Mutational analysis of a nanobody against a cupin type-2 domain

The starting design was a nanobody modelled against a cupin type-2 domain-containing protein, which it gripped mainly through CDR2 and CDR3. Binding effects throughout were predicted from computed structures, not measured. Residues are numbered sequentially along each chain, without an antibody numbering scheme.

Target: MDIVRAGSHPAMKGPTDWFTGSVKVEMLFNAIDKERVQGANVTFEPGARTAWHTHPLGQTLIVISGLGRVQRWGGPIEEIRPGDVVWFAPGEKHWHGAAPDQAMTHTAIQEVLNGTTVEWMEQVSDAQYGA

Starting design: QVQLVESGGGVVQPGRSLRLSCAASGSFSGAYHIGWYRQAPGKQRELVASIFIPLRSLNYADSVKGRFTISRDNSKNTMYLQMNSLKPEDTAVYYCYATANDEDSDDYDDVIDYWGQGTQVTVSS

In silico complex, binder last:
Amino acid sequence: MDIVRAGSHPAMKGPTDWFTGSVKVEMLFNAIDKERVQGANVTFEPGARTAWHTHPLGQTLIVISGLGRVQRWGGPIEEIRPGDVVWFAPGEKHWHGAAPDQAMTHTAIQEVLNGTTVEWMEQVSDAQYGA
Amino acid sequence: QVQLVESGGGVVQPGRSLRLSCAASGSFSGAYHIGWYRQAPGKQRELVASIFIPLRSLNYADSVKGRFTISRDNSKNTMYLQMNSLKPEDTAVYYCYATANDEDSDDYDDVIDYWGQGTQVTVSS
């Protein structure tokens, strides 16, 4: 049994290639050898968000704090709050991030398929984000 | 001190393949975002492919999807760019890069970017 204490996780800057605004990534666990599941806490500062993307085996979000936004391609923007669980199906194009005036932290859980967990697409424009 | 060293560039005909390598020299560690950029004559440097290592997040520019593959060998501290079905528009200087946290800062936004010197790839008949 290994306990990794809250606040001790390495923090990394989310690359501006697939994030808009300030995003902190903290790995909670990672797939090693035959394991396929990874998890991270991701903190979005107000207005920050992912690019549009898909996950080959889907993605689960668990909102920890703050106020978030999610949208599937072709659907409305939905607000998400602490305790909410979001499931994105394999191949479902989506984005997620913080509300315009409030940060958001969620856990993200996803599976590795053939060495990757995600396919990044175009950035979410300010117009799309505001819609 | 810490340097990235590219190799594998050259002159090839359209439709052929090249494999670029990037090795870190010195006591470099902790890089979590690595990849390749390229710069064609008269153009701005553009992303070709990258890995955000902790999330195993791979990205490819649309112009190279399905033709190029980024990979790495952790045991050799080396990353690779396999370039198949090369086209004249792939002609450029290719640079490897790596991003790590600034160890002198507790701010996750403070990063250090490392760049290689570049290797020329020329695709011409």
């Amino acid at each position: 049994m290994d306990i990794v204490r809250a606040g001790s996780h390495p923090a990394m800057k989310g690359p501006t290639d697939w994030f808009t605004g300030s995003v902190k990534v903290e790995m909670l666990f990672n797939a090693i050898d035959k394991e396929r599941v990874q998890g991270a806490n991701v903190t979005f500062e107000p207005g920050a968000r992912t690019a549009w993307h898909t996950h080959p085996l889907g993605q689960t979000l668990i909102v920890i704090s703050g106020l978030g936004r999610v949208q599937r391609w072709g659907g409305p923007i939905e607000e998400i709050r602490p305790g909410d669980v979001v499931w994105f199906a394999p191949g479902e194009k989506h984005w997620h991030g913080a509300a315009p005036d409030q940060a958001m932290t969620h856990t993200a859980i996803q599976e590795v398929l053939n060495g990757t967990t995600v396919e990044w697409m175009e950035q979410v424009s300010d117009a799309q984000y505001g819609a | 001190q810490v340097q990235l060293v590219e190799s594998g560039g050259g002159v090839v005909q359209p439709g052929r393949s090249l494999r670029l390598s990037c090795a870190a020299s010195g006591s470099f560690s902790g890089a979590y975002h690595i990849g390749w950029y390229r710069q064609a004559p008269g153009k701005q440097r553009e992303l070709v492919a990258s890995i955000f290592i902790p999330l195993r997040s791979l990205n490819y520019a649309d112009s190279v999807k399905g033709r190029f593959t980024i990979s790495r060998d952790n045991s050799k501290n080396t990353m690779y760019l396999q370039m198949n079905s090369l086209k004249p528009e792939d002609t450029a200087v290719y640079y490897c890069y790596a991003t790590a946290n600034d160890e002198d800062s507790d701010d996750y936004d403070d990063v250090i970017d490392y760049w290689g010197q570049g290797t020329q790839v020329t695709v011409s008949s």

In CDR2, F52, P54 and L55 covered a nonpolar patch formed by the target's M12, P15, V25 and M27. CDR1 touched target M12 and P15, while CDR3 lay along target A11 to K13, V23 and K24. Each mutant was built on and compared with the incumbent, the best design so far.

F52Y+S57D+Y108F was evaluated first and was predicted to bind more loosely than the incumbent. Y52 traded target V25 for a hydrogen bond to the K13 backbone, and F108 lost target M12. D57 kept a hydrogen bond to target W120 and reached T117 and V118, while binder L55 lost its backbone bond to T117. No single mutation could be blamed.

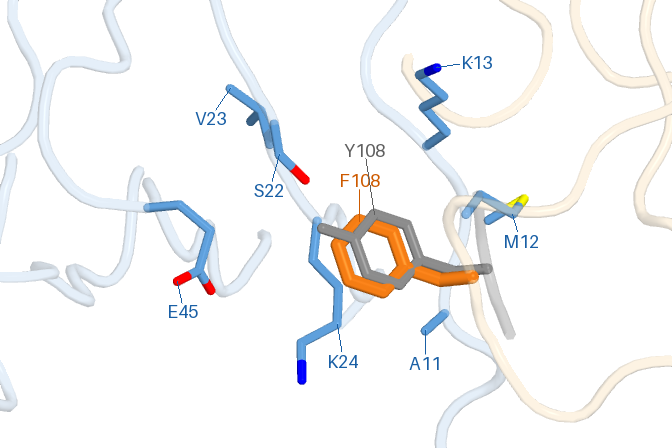
Y108F beside target A11 to K13 and S22 to K24, with the old side chain gray, the new one orange and the target blue. Throughout, dashed lines are the polar contacts of just the one model drawn; the description keeps to bonds found in a majority of the models.

With F52Y alone, predicted binding held about level. The hydroxyl's bond to the target K13 backbone may have offset lost contacts with V25 and, elsewhere, M27, A31 and E119. The starting design remained the incumbent.

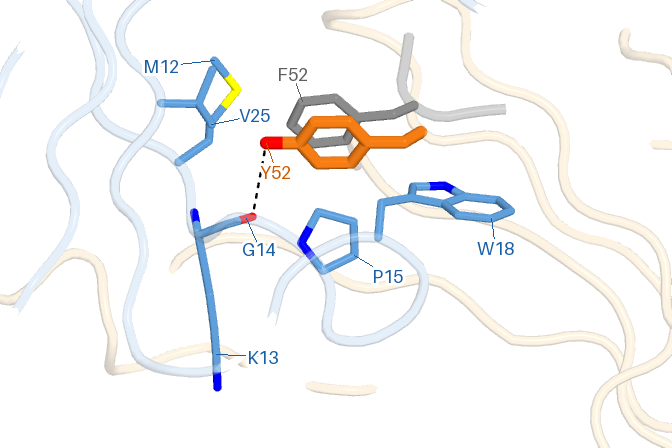
F52Y near target K13, P15, W18 and V25.

Judged against the incumbent, Y32L+N101F+D109W had a far looser predicted hold. No reliable binding mode emerged, so the fate of the old contacts, with target M12, the A11 backbone and K13 respectively, could not be traced.

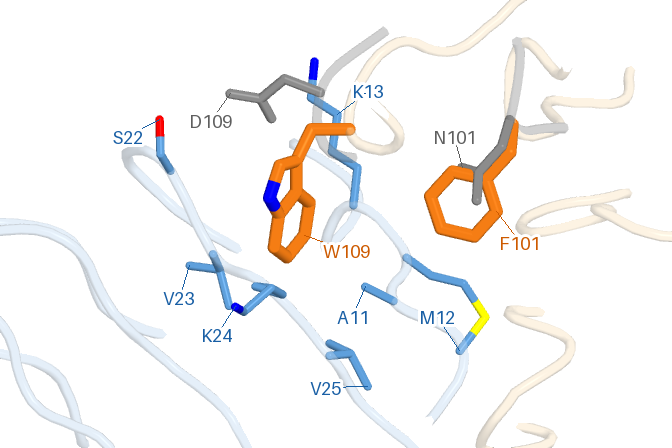
D109W and N101F near target A11 to K13 and S22 to V25, with the mutant laid onto the earlier design's pose.

Predicted affinity for Y32L alone fell steeply, again without a dependable pose. This mutation was thus sufficient to cause a loss like the preceding one. Y32 had rested against target M12, and leucine probably could not replace the broad ring that supported the methionine.

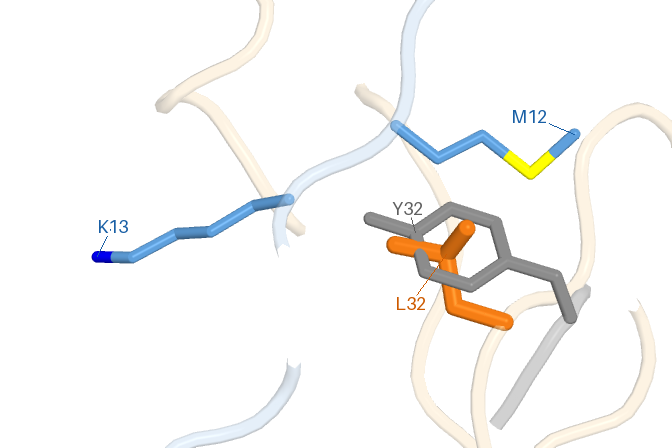
Y32L beside target M12 and K13.

D109R strengthened the modelled interaction and became the incumbent. The aspartate had lain against target K13, whereas the longer, positive arginine formed a salt bridge with target E45, the likely source of the gain. Binder S57 also settled against target W18 and W120, although the salt bridge from binder K65 to target E119 disappeared.

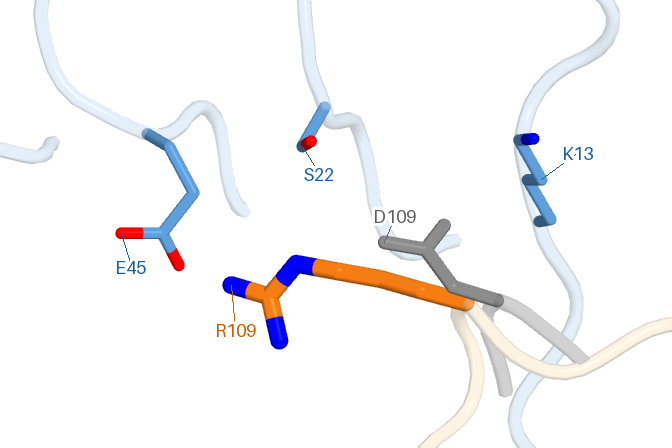
D109R with target K13, S22 and E45.

In this binder, L55P sharply reduced predicted binding and left the pose uncertain. L55 had covered target V25 and M27 and hydrogen-bonded through its backbone to T117. Proline is shorter, lacks an amide hydrogen and restricts the backbone, any of which could have disrupted this part of CDR2.

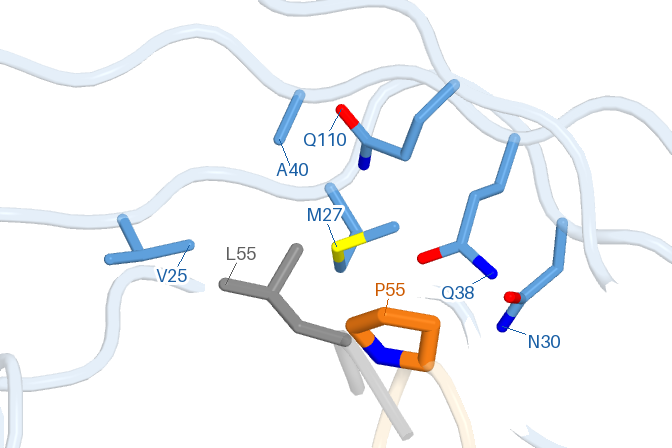
L55P near target V25, M27, N30 and Q38.

Y32T+R56Y+N101D was predicted to be a far looser binder, with no credible placement on the target. In the incumbent, Y32 touched target M12 and hydrogen-bonded to the K13 backbone, R56 bonded to the A31 backbone and touched V112, and N101 bonded to the A11 backbone. Losing the Y32 ring was a plausible cause, but was not isolated.

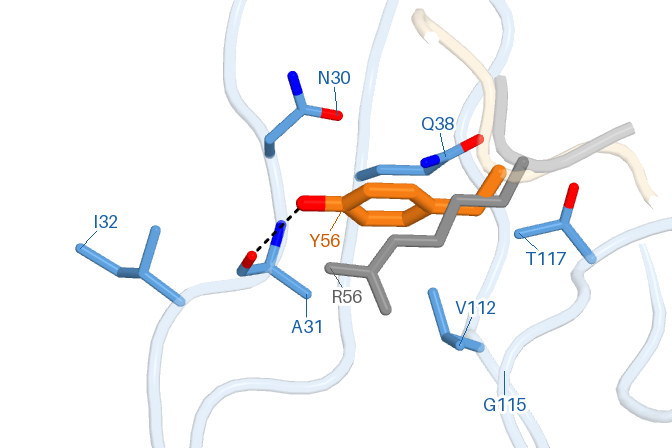
R56Y near target N30, A31, V112 and T117.

With F52M, computed binding worsened. Methionine kept the phenylalanine's contacts with target P15, W18 and V25 and added M12, though binder S57 no longer lay against W120. The contacts alone did not explain the loss. Since tyrosine had been tolerated, a rigid aromatic ring may fill this site better than a flexible chain.

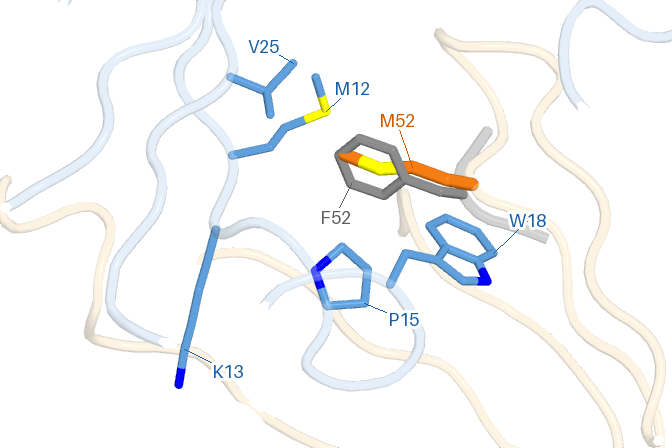
F52M among target M12, P15, W18 and V25.

The modelled hold of S57I was looser than the incumbent's. Isoleucine touched target W18, V118 and W120 but could not keep the serine's hydrogen bond to W120. Bonds from binder S50 to target D17 and from binder L55 to target T117 also vanished, suggesting that the branched side chain displaced its neighbours.

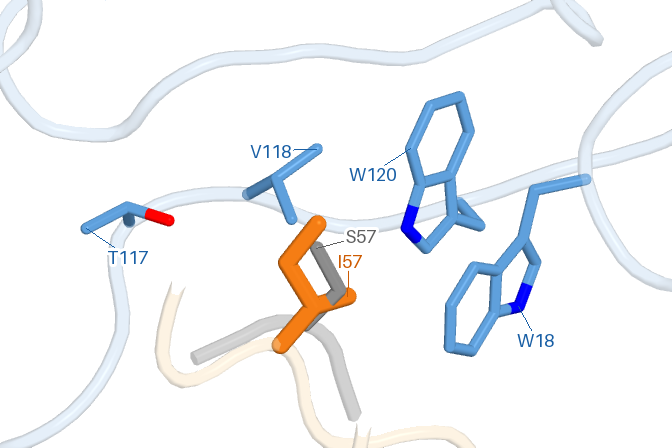
S57I beside target W18, T117, V118 and W120.

Predicted affinity rose with H33Y, which was carried forward alongside D109R. Histidine had touched target P15 and hydrogen-bonded to D17. Tyrosine did both and also laid its larger ring against D17 and W18, while binder N59 gained a hydrogen bond to D17. Fuller coverage of this target loop apparently outweighed lost contacts with V25 and A31.

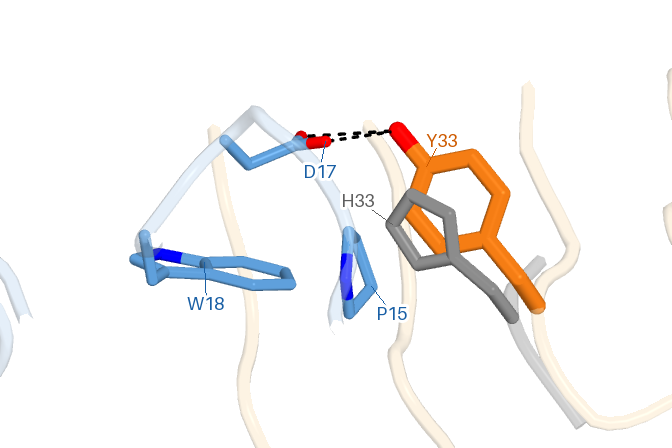
H33Y against target P15, D17 and W18.

L58I+N101P+D113E strengthened the predicted interaction, and all three mutations entered the incumbent. The contacts offered no explanation. I58, like the leucine, only grazed target W18, P101 gave up the hydrogen bond to the target A11 backbone, and position 113 made no lasting contact with either side chain. Binder Y33 also lost target W18. Proline might have stiffened CDR3, but no mutant separated the effects.

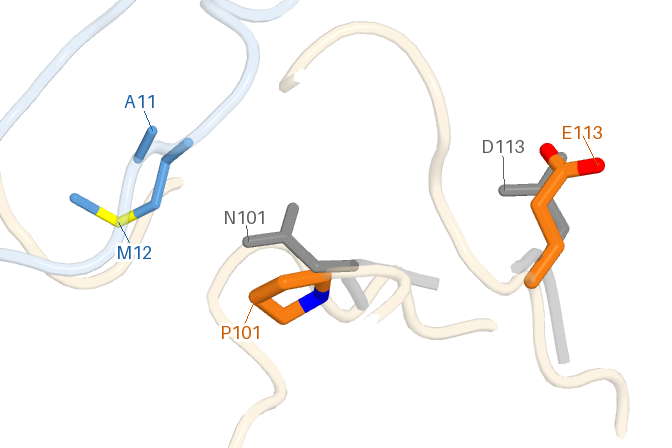
N101P and D113E, shown with target A11 and M12.

In this background, Y33F reduced predicted binding. The ring still lay against target P15 and D17, but the hydrogen bond to D17 went with the hydroxyl. Both histidine and tyrosine had supplied that bond, which suggested that the target's carboxylate needed a donor here.

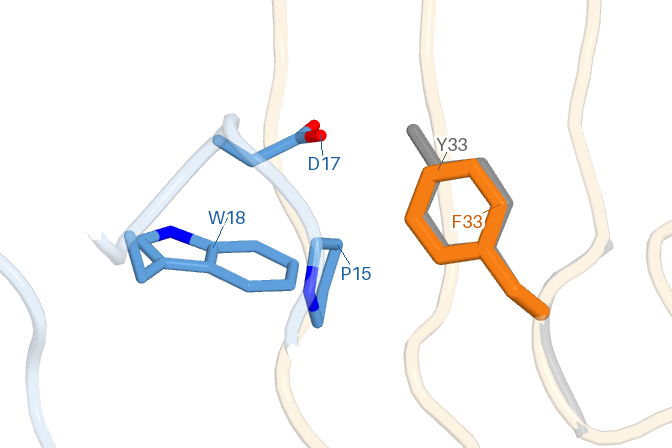
Y33F against target P15, D17 and W18.

Y108K gave a looser binder in the model. Tyrosine had spanned target A11, K13, V23 and K24, whereas lysine touched only A11. Binder R109 picked up contacts with target S22, V23 and K24 without making up the loss. A slender cation was probably a poor substitute for a ring between two target lysines.

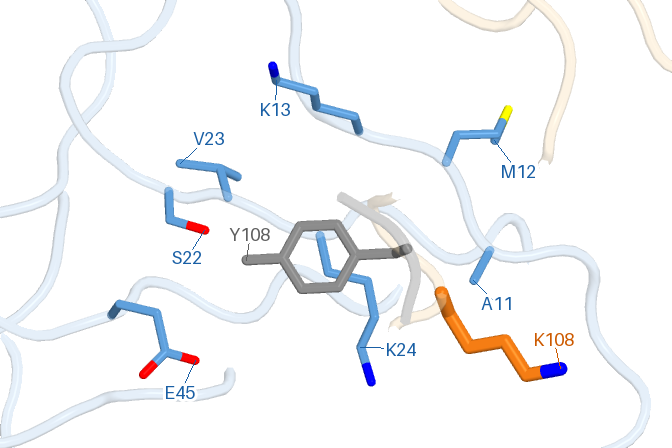
Y108K near target A11, K13, V23 and K24.

With V111W, predicted binding worsened. Both side chains touched only target K13, so the added bulk found no new partner. The contacts did not otherwise account for the decline.

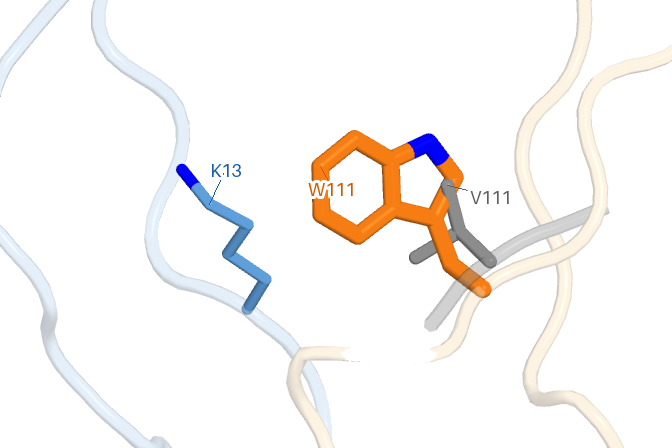
V111W beside target K13.

Relative to the incumbent, Y33W+F52S+Y108N had a far looser predicted hold, and its position on the target was unresolved. It altered the hydrogen-bond donor to target D17 and removed the rings covering V25 and the K13 to K24 surface. Any of these changes could have contributed.

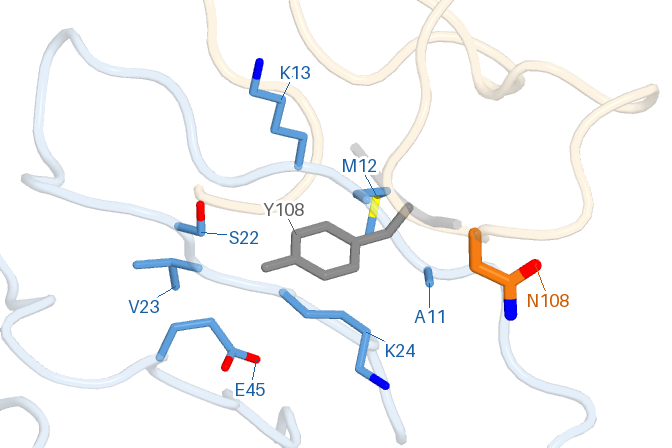
Y108N near target A11, K13, V23 and K24, with the mutant laid onto the earlier design's pose.

Expected affinity for Y32M+S57N+Y108D dropped sharply, and no trustworthy complex was obtained. The mutant replaced the ring on target M12, the serine bonded to W120 and the ring across V23 and K24. All three positions had been sensitive when changed singly, but their shares here were unknown.

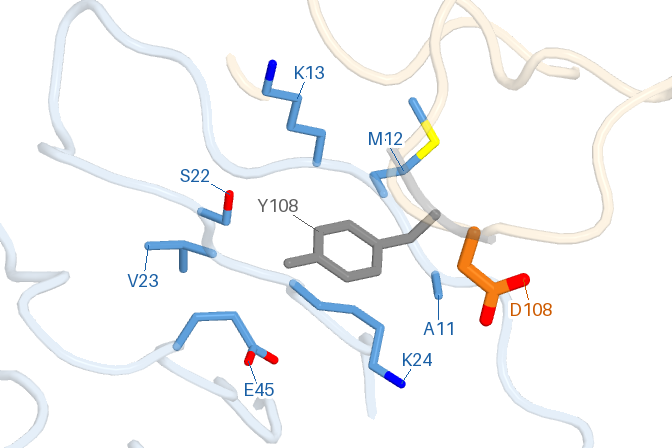
Y108D near target A11, K13, V23 and K24.

Y33F+P101N+E103P greatly weakened the modelled interaction. N101 restored the hydrogen bond to the target A11 backbone, and position 103 remained without a stable contact. However, binder F33, S50 and N59 all lacked their former hydrogen bonds to target D17. The loss exceeded that of Y33F alone, so one or both CDR3 mutations probably added to it.

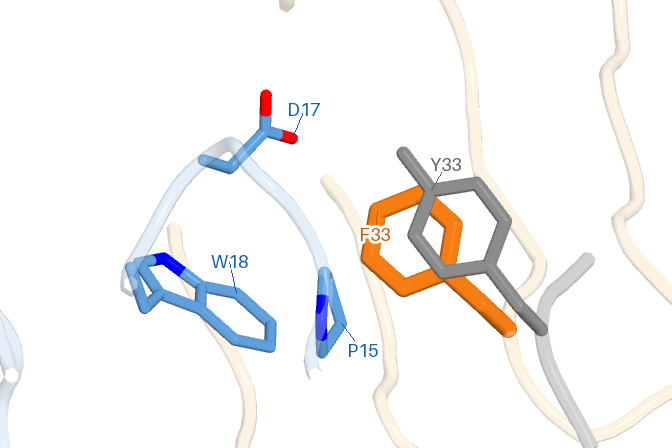
Y33F with target P15, D17 and W18.

The best design overall was H33Y+L58I+N101P+D109R+D113E. It had a confidently modelled interface and was predicted to bind far better than the start.

Final design: QVQLVESGGGVVQPGRSLRLSCAASGSFSGAYYIGWYRQAPGKQRELVASIFIPLRSINYADSVKGRFTISRDNSKNTMYLQMNSLKPEDTAVYYCYATAPDEDSDDYRDVIEYWGQGTQVTVSS

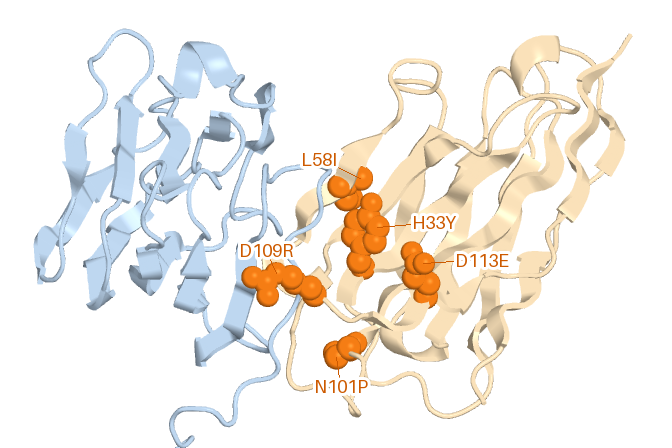
The final complex, with the target pale blue, the binder pale orange and side chains differing from the start as orange spheres.

For this target, the predictions favored aromatic rings at binder positions 32, 52 and 108: tyrosine against target M12, phenylalanine or tyrosine beside P15, and tyrosine across A11, K13, V23 and K24. They also favored polar groups matched to specific partners, namely Y33 with S50 and N59 around target D17, a small S57 bonded to W120, and R109 paired with E45. In the best model, binder P54, L55 and R56 covered target M12, M27 and V112 and added hydrogen bonds involving the backbone.

The predictions disfavored replacing those rings with nonaromatic side chains, removing the hydroxyl at 33, and introducing proline at 55, isoleucine at 57 or tryptophan at 111. I58, P101 and E113 were favored only as a set.